# Designing a minibinder for a Portibacter AAA domain

A phenylalanine sits on a helix of our target, an oily aromatic ring in a neighborhood full of glutamates. The target is a NadR/Ttd14 AAA domain-containing protein from Portibacter, and the sequence used here may be just one domain of it.

Target: MKKIIITGPESSGKTTLASDLASYYNIDFVKEYARAYLKDIEKNYSFEDVVNIGEGQNQHEKEASQKAEDLLICDTDLLTIKIWLEYKYGRIDEWIESQVNNYRDRIYLLCLPEMEWEADELRENPDDREEIFEIYKENLEFYNLEYHILEGSQAYRKKEAISIIEST

Starting minibinder, 78 residues: MREEDRELLEEALDIVRDEGLEGLRGRYMQRILERNPDVPAEYLLKRMAFFFARYAEETGSERARALVARLRRALAAR

Predicted structure:
């Protein structure tokens, strides 16, 4: 079974890509748990809420893995949670970090944070998405996780993603 | 955190400052090094060893190479 993780900063087109790939292969994908979790609570969330989101994401991926046959597509995984905790709080959760450190047999599709306006960024370049993208790259390399950068149009990213999935 | 771990962190920060490691990678490493005493020391030492090994390879920095050797010894002693 191939496990494909779509990752990257917010608003980088991850969920659209996950949905497009799932439709192409006629399968379901593991959705980002944070969206459901945060919908049901007040806007102010804590470190512990993000840890709980990680547990939910991990559990949903585990359940989907038991049902999948040839291919599993996930919209994020615990790497996103680890980065989120470290970036926002300057902290790590030992269980989450340990899970990420033990990840095997996963291929990451890292979405470049671009839309028609990113090439026009201000001189100061204040966009946290660019910084967060580099943080994803650094973490993927630190944990020795296989990743491929996806850029360009949504249609081009889908085409590249399919090529990567079928060549691995 | 052990006192020797603290000394390693300080040398890492000094290298970042002294050798002009500005930009996204330098800011990220500095953020990791300056943040939160609750982060496990072993994690920080591993992150430093990874970052500075690559930095030393890219730039030839003798200071960074020496720091990596010290970091690896500290990790091996755990």

Every structure and binding effect below is inferred by computation, and none has been measured.

That ring is the target's Phe142. The binder's helix 3 meets it with Lys46, Arg47 and Phe50, while helix 2 runs past the target's Glu131, Ile135 and Tyr87. Each design makes a few replacements in the template, meaning the best binder so far, and is compared with it.

1. N36S+K46L+R47Y. Asn36 on helix 2 touches the target's Gly90. Lys46 and Arg47 lie against target Phe142, and Arg47 also forms salt bridges with target Glu86 and Glu138, near the positive Lys82. The result is a large predicted loss. Leu46 and Tyr47 still reach Phe142, but those bridges are gone and Ser36 has no lasting contact. Removing positive charge from such an acidic site is a likely cause.

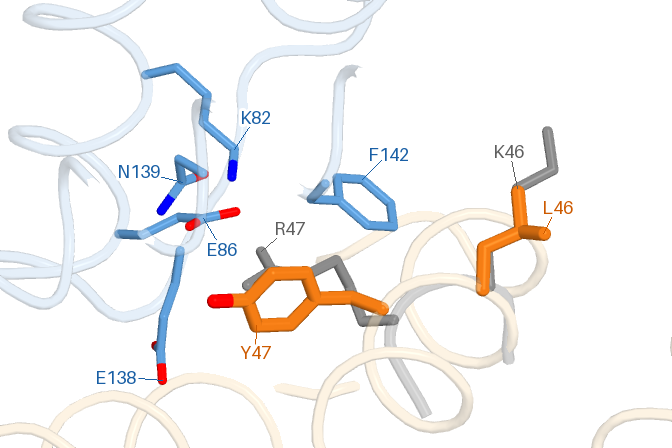
R47Y and K46L, with old side chains in gray, new ones in orange, and target residues including Glu86, Glu138 and Phe142 in blue. Only one of the repeated predictions is pictured each time, with dashes for its possible hydrogen bonds; the description keeps to bonds found in a majority of the models.

2. I32L+F50I+R54Q. Ile32 on helix 2 grazes the target's Glu86. On helix 3, Phe50 rests on target Glu141 and Phe142, and Arg54 pairs with Glu141. Predicted affinity decreases sharply. All the new side chains find contacts, Leu32 with Glu86 and the others with target Glu138, and Ile50 keeps the old partners too. These may be poor compensation for an aromatic ring and a salt bridge.

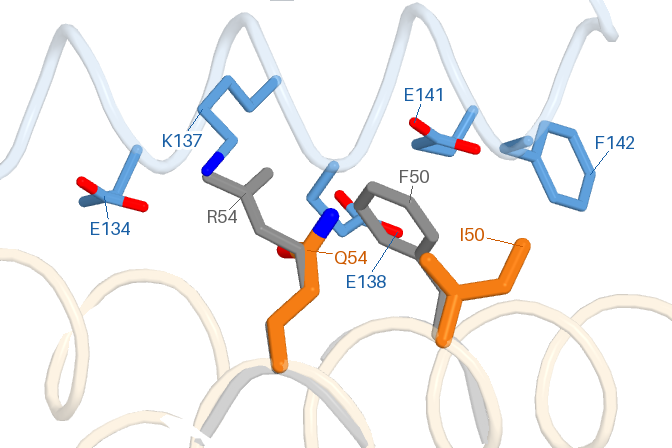
F50I and R54Q beside target Glu138, Glu141 and Phe142, with the old binder laid onto the new pose.

3. V39I+F50Y. Val39, in the loop before helix 3, touches the target's Arg91, and Phe50 covers target Glu141 and Phe142. This design is predicted to bind more weakly. Ile39 only brushes target Gly90, and Tyr50 keeps Phe142 but gives up Glu141. Both side chains are a little larger and seem to fit less well.

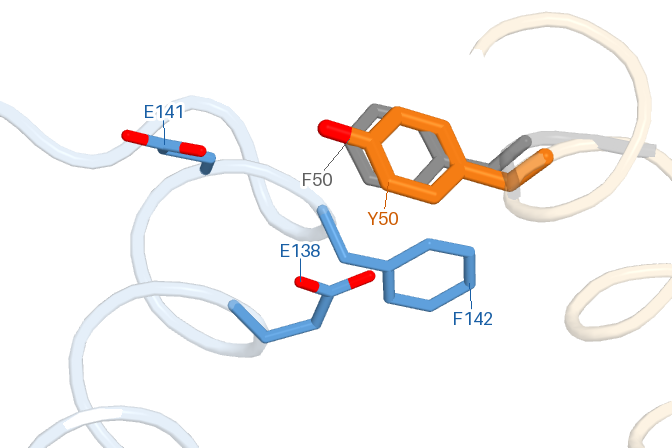
F50Y with target Glu138, Glu141 and Phe142.

4. L24E+N36Y+R47S. Leu24 on helix 2 lies against the target's Glu131 and Glu134, Asn36 meets its Gly90, and Arg47 bridges its Glu86 and Glu138. By the model, the design is far less likely to bind. No reliable arrangement of the complex emerges, so new contacts cannot be read. Adding an acid beside glutamates while removing an arginine plausibly tips attraction toward repulsion.

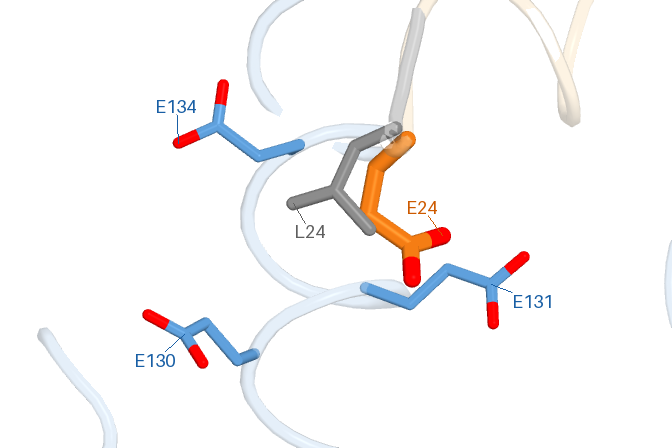
L24E near target Glu130, Glu131 and Glu134, with the variant laid onto the earlier design's pose.

5. R31L+F50K. Arg31 on helix 2 leans on the target's Tyr87 and pairs with its Glu131, while Phe50 sits on its Glu141 and Phe142. The replacements are predicted to diminish binding greatly, and the model cannot place the binder with confidence. Lysine might seem suited to an acidic surface, but it probably cannot stand in for a ring beside Phe142. Losing Arg31 may contribute.

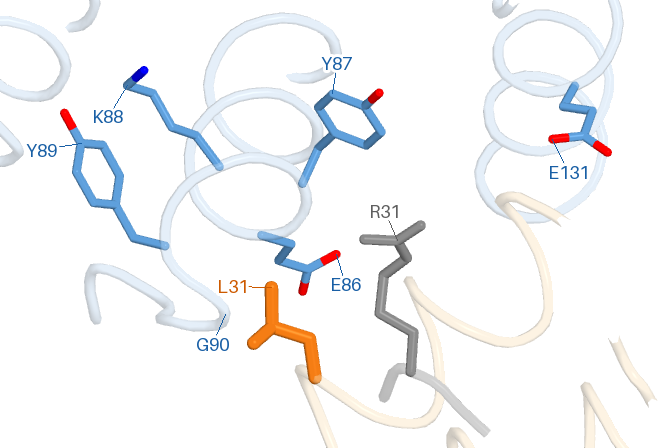
R31L with target Tyr87, Gly90 and Glu131.

6. K46E+F50H. Both original residues touch the target's Phe142, and Phe50 also touches its Glu141. Predicted affinity decreases. Glu46 and His50 retain those contacts, and His50 adds a hydrogen bond to target Glu138, though binder Arg31 loses its salt bridge. The cost may come from added negative charge, or from a more polar ring against Phe142.

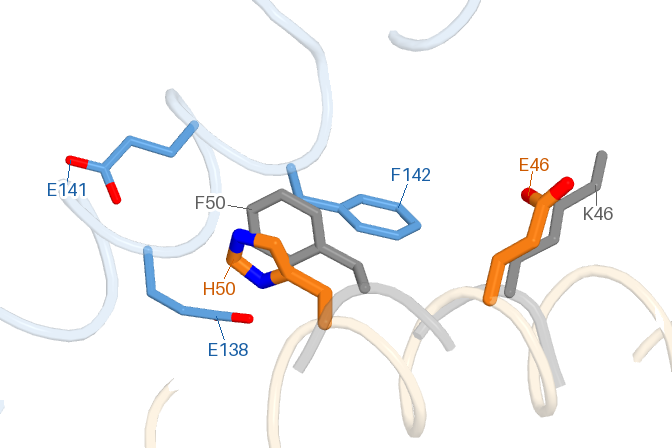
F50H and K46E facing target Glu138, Glu141 and Phe142.

7. L24W+L71I. Leu24 contacts the target's Glu131 and Glu134, while Leu71 on helix 4 has no regular target partner. This is a predicted gain, and both replacements enter the template. Trp24 extends to target Ile135, binder Arg25 gains a salt bridge to target Glu138, and binder Tyr28 settles against target Glu86 and Tyr87, though it loses its hydrogen bond to Asn139. Broader hydrophobic packing is a reasonable explanation, but Ile71, still out of contact, could act through the fold.

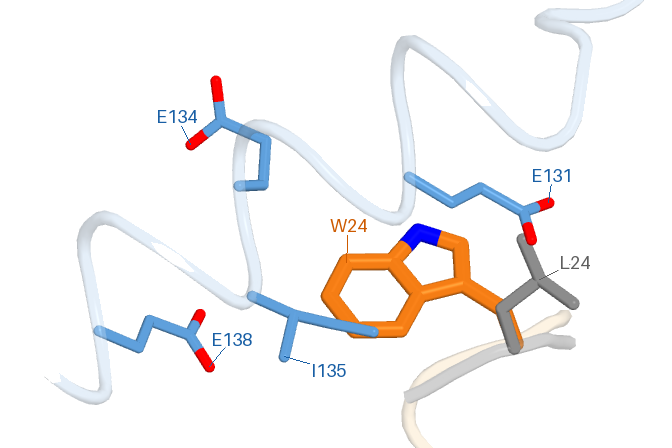
L24W beside target Glu131, Glu134 and Ile135, with the old binder laid onto the new pose.

8. R25K+F50W. Arg25 on helix 2 now pairs with the target's Glu138, and Phe50 still meets its Glu141 and Phe142. The model finds this design less likely to bind. Trp50 keeps its partners and adds Glu138, but Lys25 makes no steady contact. The shorter lysine may fail to hold the bridge, or the larger ring may fit awkwardly.

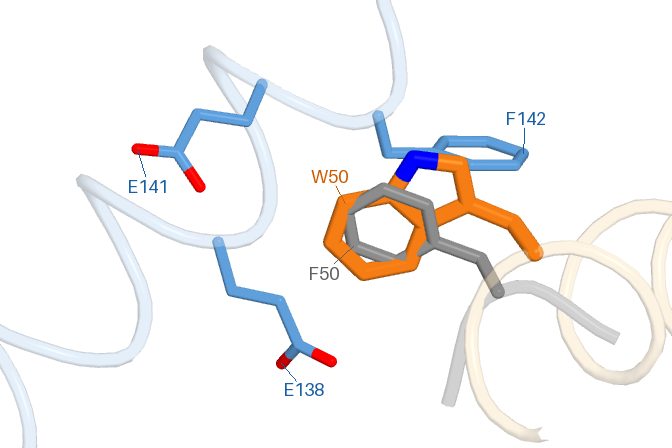
F50W against target Glu138, Glu141 and Phe142.

9. W24K+R31L+I32E. Trp24 covers the target's Glu131, Glu134 and Ile135. Arg31 hydrogen-bonds to the backbone of target Tyr87 and Lys88, and Ile32 nestles against target Glu86, Gly90 and Ile92. A large predicted loss follows, with no dependable binding pose. Helix 2 probably suffers from trading hydrophobic side chains for charged ones, including an acid next to Glu86.

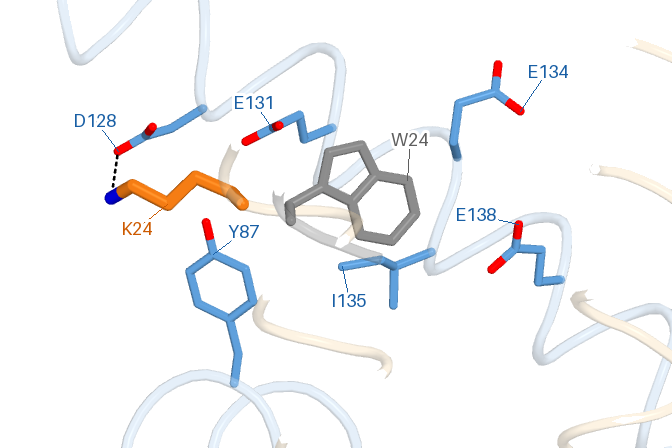
W24K among target residues including Glu131, Glu134 and Ile135.

10. L21I+W24P+Q30L. Trp24 rests on the target's Glu131, Glu134 and Ile135, while Leu21 in a loop and Gln30 on helix 2 make no consistent contact. The design is predicted to bind more tightly and becomes the template, with all its replacements. The binder shifts. Pro24 touches only Glu134, and Arg25 now bridges target Glu134 and Glu141, despite nearing the positive Lys137. Proline may reshape the early part of helix 2 to suit these bridges, though Ile21 and Leu30 could help without touching the target.

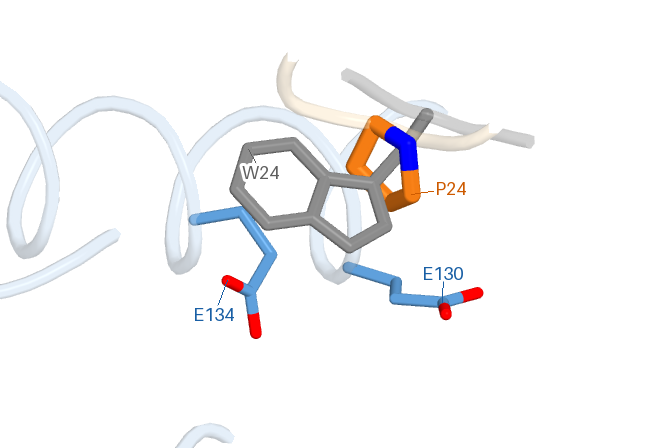
W24P near target Glu130 and Glu134, with the old binder laid onto the new pose.

11. R25E+V39I+Y43F. Arg25 holds its new bridges, and Val39 touches the target's Ile92. Tyr43 on helix 3 hydrogen-bonds to target Lys82 and Glu86 and lies against Ile92 and Glu97. Predicted affinity decreases steeply. In a shifted pose, Glu25 faces the like charge of target Glu138, while Ile39 and Phe43 reach target Glu94. Phe43 lacks the hydroxyl for the old hydrogen bonds, and both that and the charge reversal are plausible causes.

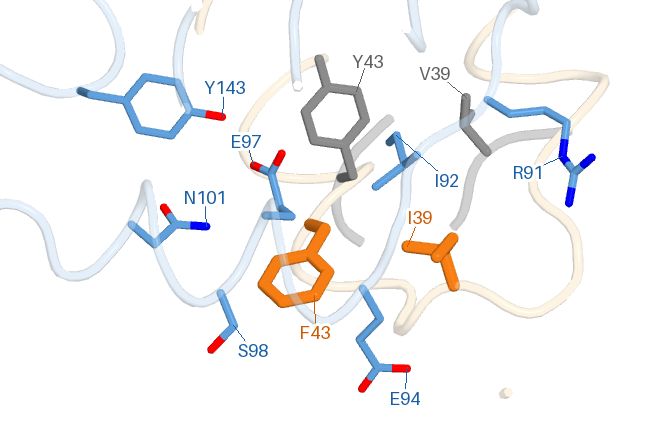
Y43F and V39I with target Ile92, Glu94 and Glu97.

12. P24V+R25Y+Y43T. Pro24 touches the target's Glu134, Arg25 bridges its Glu134 and Glu141, and Tyr43 bonds to its Lys82 and Glu86. The combination is predicted to diminish binding. The binder moves, and Thr43 reaches only target Glu97. Val24 finds target Glu131 and Ile135, and Tyr25 hydrogen-bonds to target Glu138, which may partly offset the polar contacts lost.

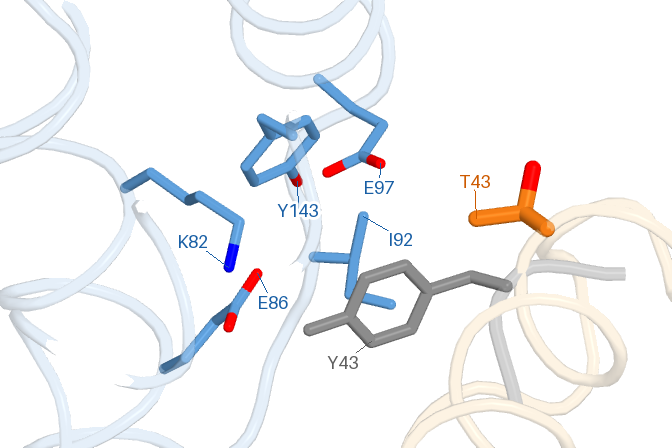
Y43T with target Lys82, Glu86, Ile92 and Glu97.

13. Y43F+F50E. Tyr43 offers its hydroxyl to the target's Lys82 and Glu86, and Phe50 lies across its Glu138, Glu141 and Phe142. This design is predicted to bind far more weakly. The pose changes, with Phe43 packing against the target but no longer hydrogen-bonding, and Glu50 sitting close to Glu141. Repulsion there probably compounds the missing bonds.

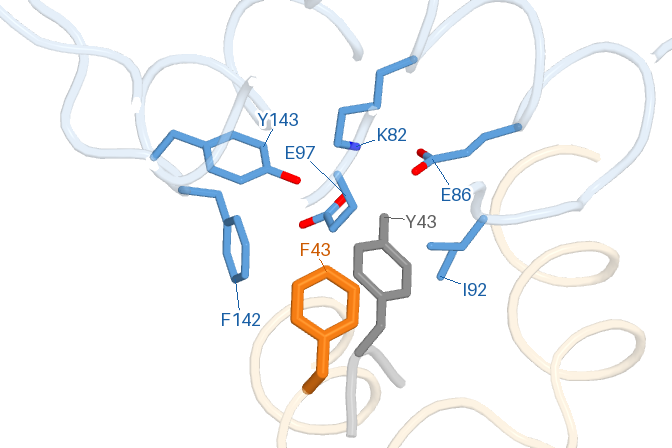
Y43F near target Lys82, Glu86, Ile92 and Phe142.

14. R31K+R54M. Arg31 touches the target's Tyr87 and bonds to its backbone, while Arg54 pairs with target Glu141. Predicted affinity is about the same, and the template stays. Lys31 scarcely reaches Tyr87 and Met54 has no steady partner, which suggests that both arginines' contacts are dispensable in this template. Perhaps the bridge from binder Arg25 already satisfies Glu141.

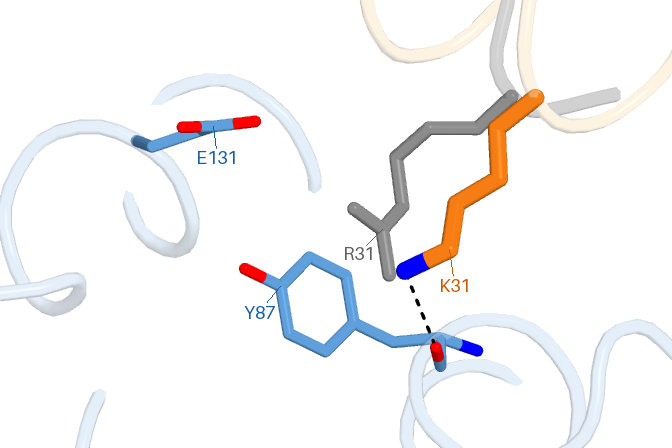
R31K with target Tyr87 and Glu131.

15. Y43F+K46R. Tyr43 bonds to the target's Lys82 and Glu86, and Lys46 leans on its Phe142. The predicted loss is large, although both replacements are conservative. Arg46 keeps Phe142 and Phe43 keeps target Ile92 and Glu97, but the hydrogen bonds vanish and the binder shifts. This is the clearest hint that the hydroxyl holds the pose, although Arg46 cannot be ruled out.

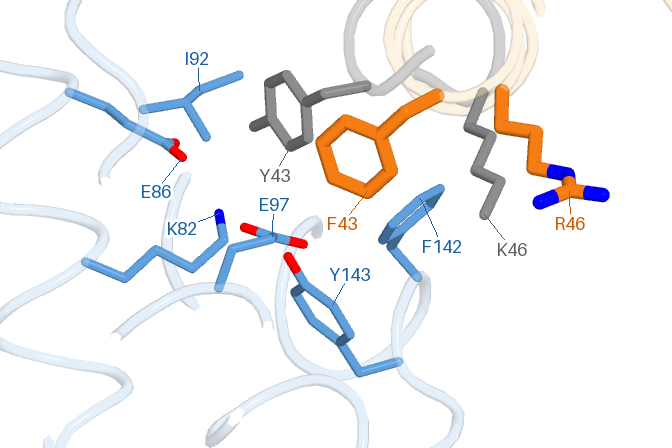
Y43F and K46R beside target Lys82, Glu86 and Phe142.

16. K46M+F50L. Lys46 and Phe50 both contact the target's Phe142, with Phe50 also on its Glu138 and Glu141. Binding becomes much less likely, by the model. Met46 and Leu50 still touch Phe142, but Leu50 misses Glu141, and the shifted binder lifts Arg25 from its packing against Glu138. Hydrophobicity alone seems insufficient here: the flat ring, the positive charge or both may matter.

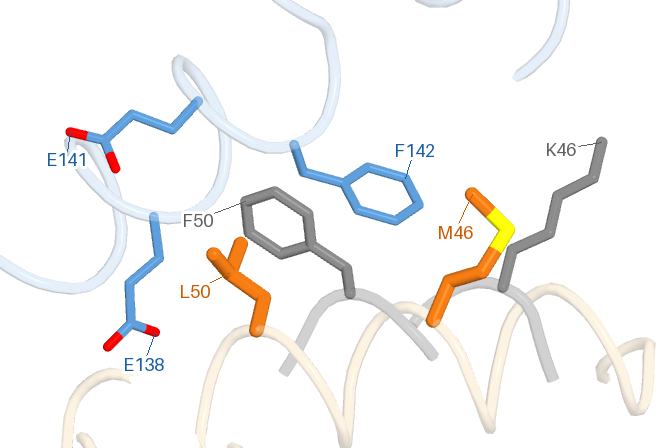
F50L and K46M with target Glu138, Glu141 and Phe142.

17. Y28G+D38E+R47I. Tyr28 on helix 2 hydrogen-bonds to the target's Lys82, Glu86 and Asn139, and Asp38 skims the target loop around Arg91. Arg47 engages target Glu138, Asn139 and Phe142. Predicted affinity decreases drastically, and the binder's placement becomes uncertain. Removing Tyr28 and Arg47 together likely dismantles the central polar network, and glycine may also loosen the helix.

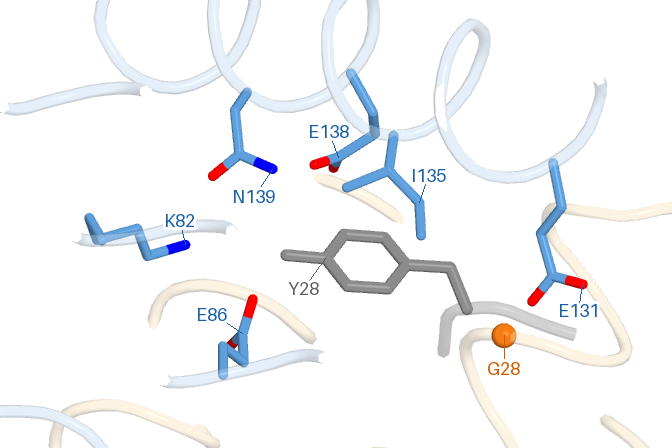
Y28G near target Lys82, Glu86, Ile135 and Asn139, with the variant laid onto the earlier design's pose.

18. R31M+I32L. Arg31 bonds to the backbone of the target's Tyr87, and Ile32 just brushes its Glu86. The design is predicted to bind more weakly. Met31 touches Tyr87 without the hydrogen bond, Leu32 presses against Glu86, and binder Arg25 loses its bridge to target Glu141. Since lysine at position 31 is tolerated without that hydrogen bond, the lost positive charge or a nudge from Leu32 is the likelier cause.

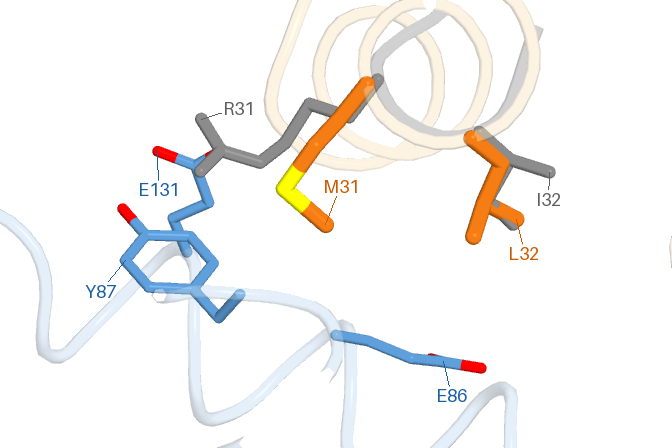
R31M and I32L with target Glu86, Tyr87 and Glu131.

The best overall is design 10, a large predicted gain over the start, with a confidently modelled interface. It differs from the starting binder by L21I+L24P+Q30L+L71I.

Final sequence: MREEDRELLEEALDIVRDEGIEGPRGRYMLRILERNPDVPAEYLLKRMAFFFARYAEETGSERARALVARIRRALAAR

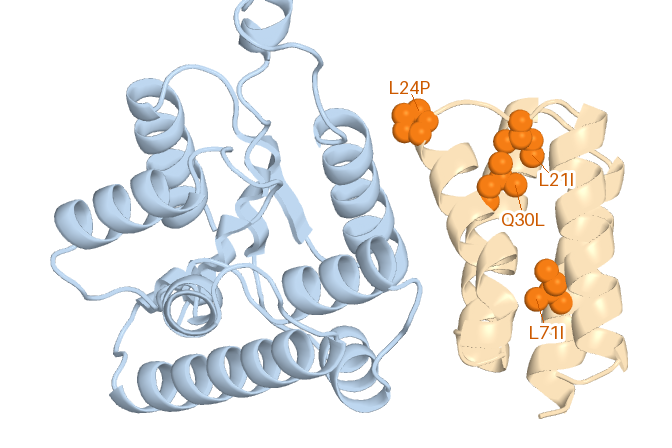
The whole final complex, with the target in pale blue, the binder in pale orange and the side chains that differ from the start as orange spheres.

What does this target want? No replacement is tested alone, so the answer rests on patterns. The predictions favor a core of binder Tyr28, Tyr43 and Arg47, supplying hydroxyls and positive charge to the network around the target's Lys82, Glu86, Glu138 and Asn139. Every design that replaces one of them is a predicted loss, though the evidence for Tyr28 is thinnest. Beside target Phe142, they favor phenylalanine at binder position 50: designs with other aromatic rings there lose predicted affinity, and those without a ring lose much more.

Around that core, the predictions favor keeping the binder's Arg25 within reach of the target's glutamates, along with Lys46 and a positive side chain at position 31. There is more freedom at position 54, and at position 24, where tryptophan and then proline each accompany a predicted gain. They disfavor adding acids to the binding face, stripping the hydroxyl from Tyr43, and trading the central charged side chains for neutral ones.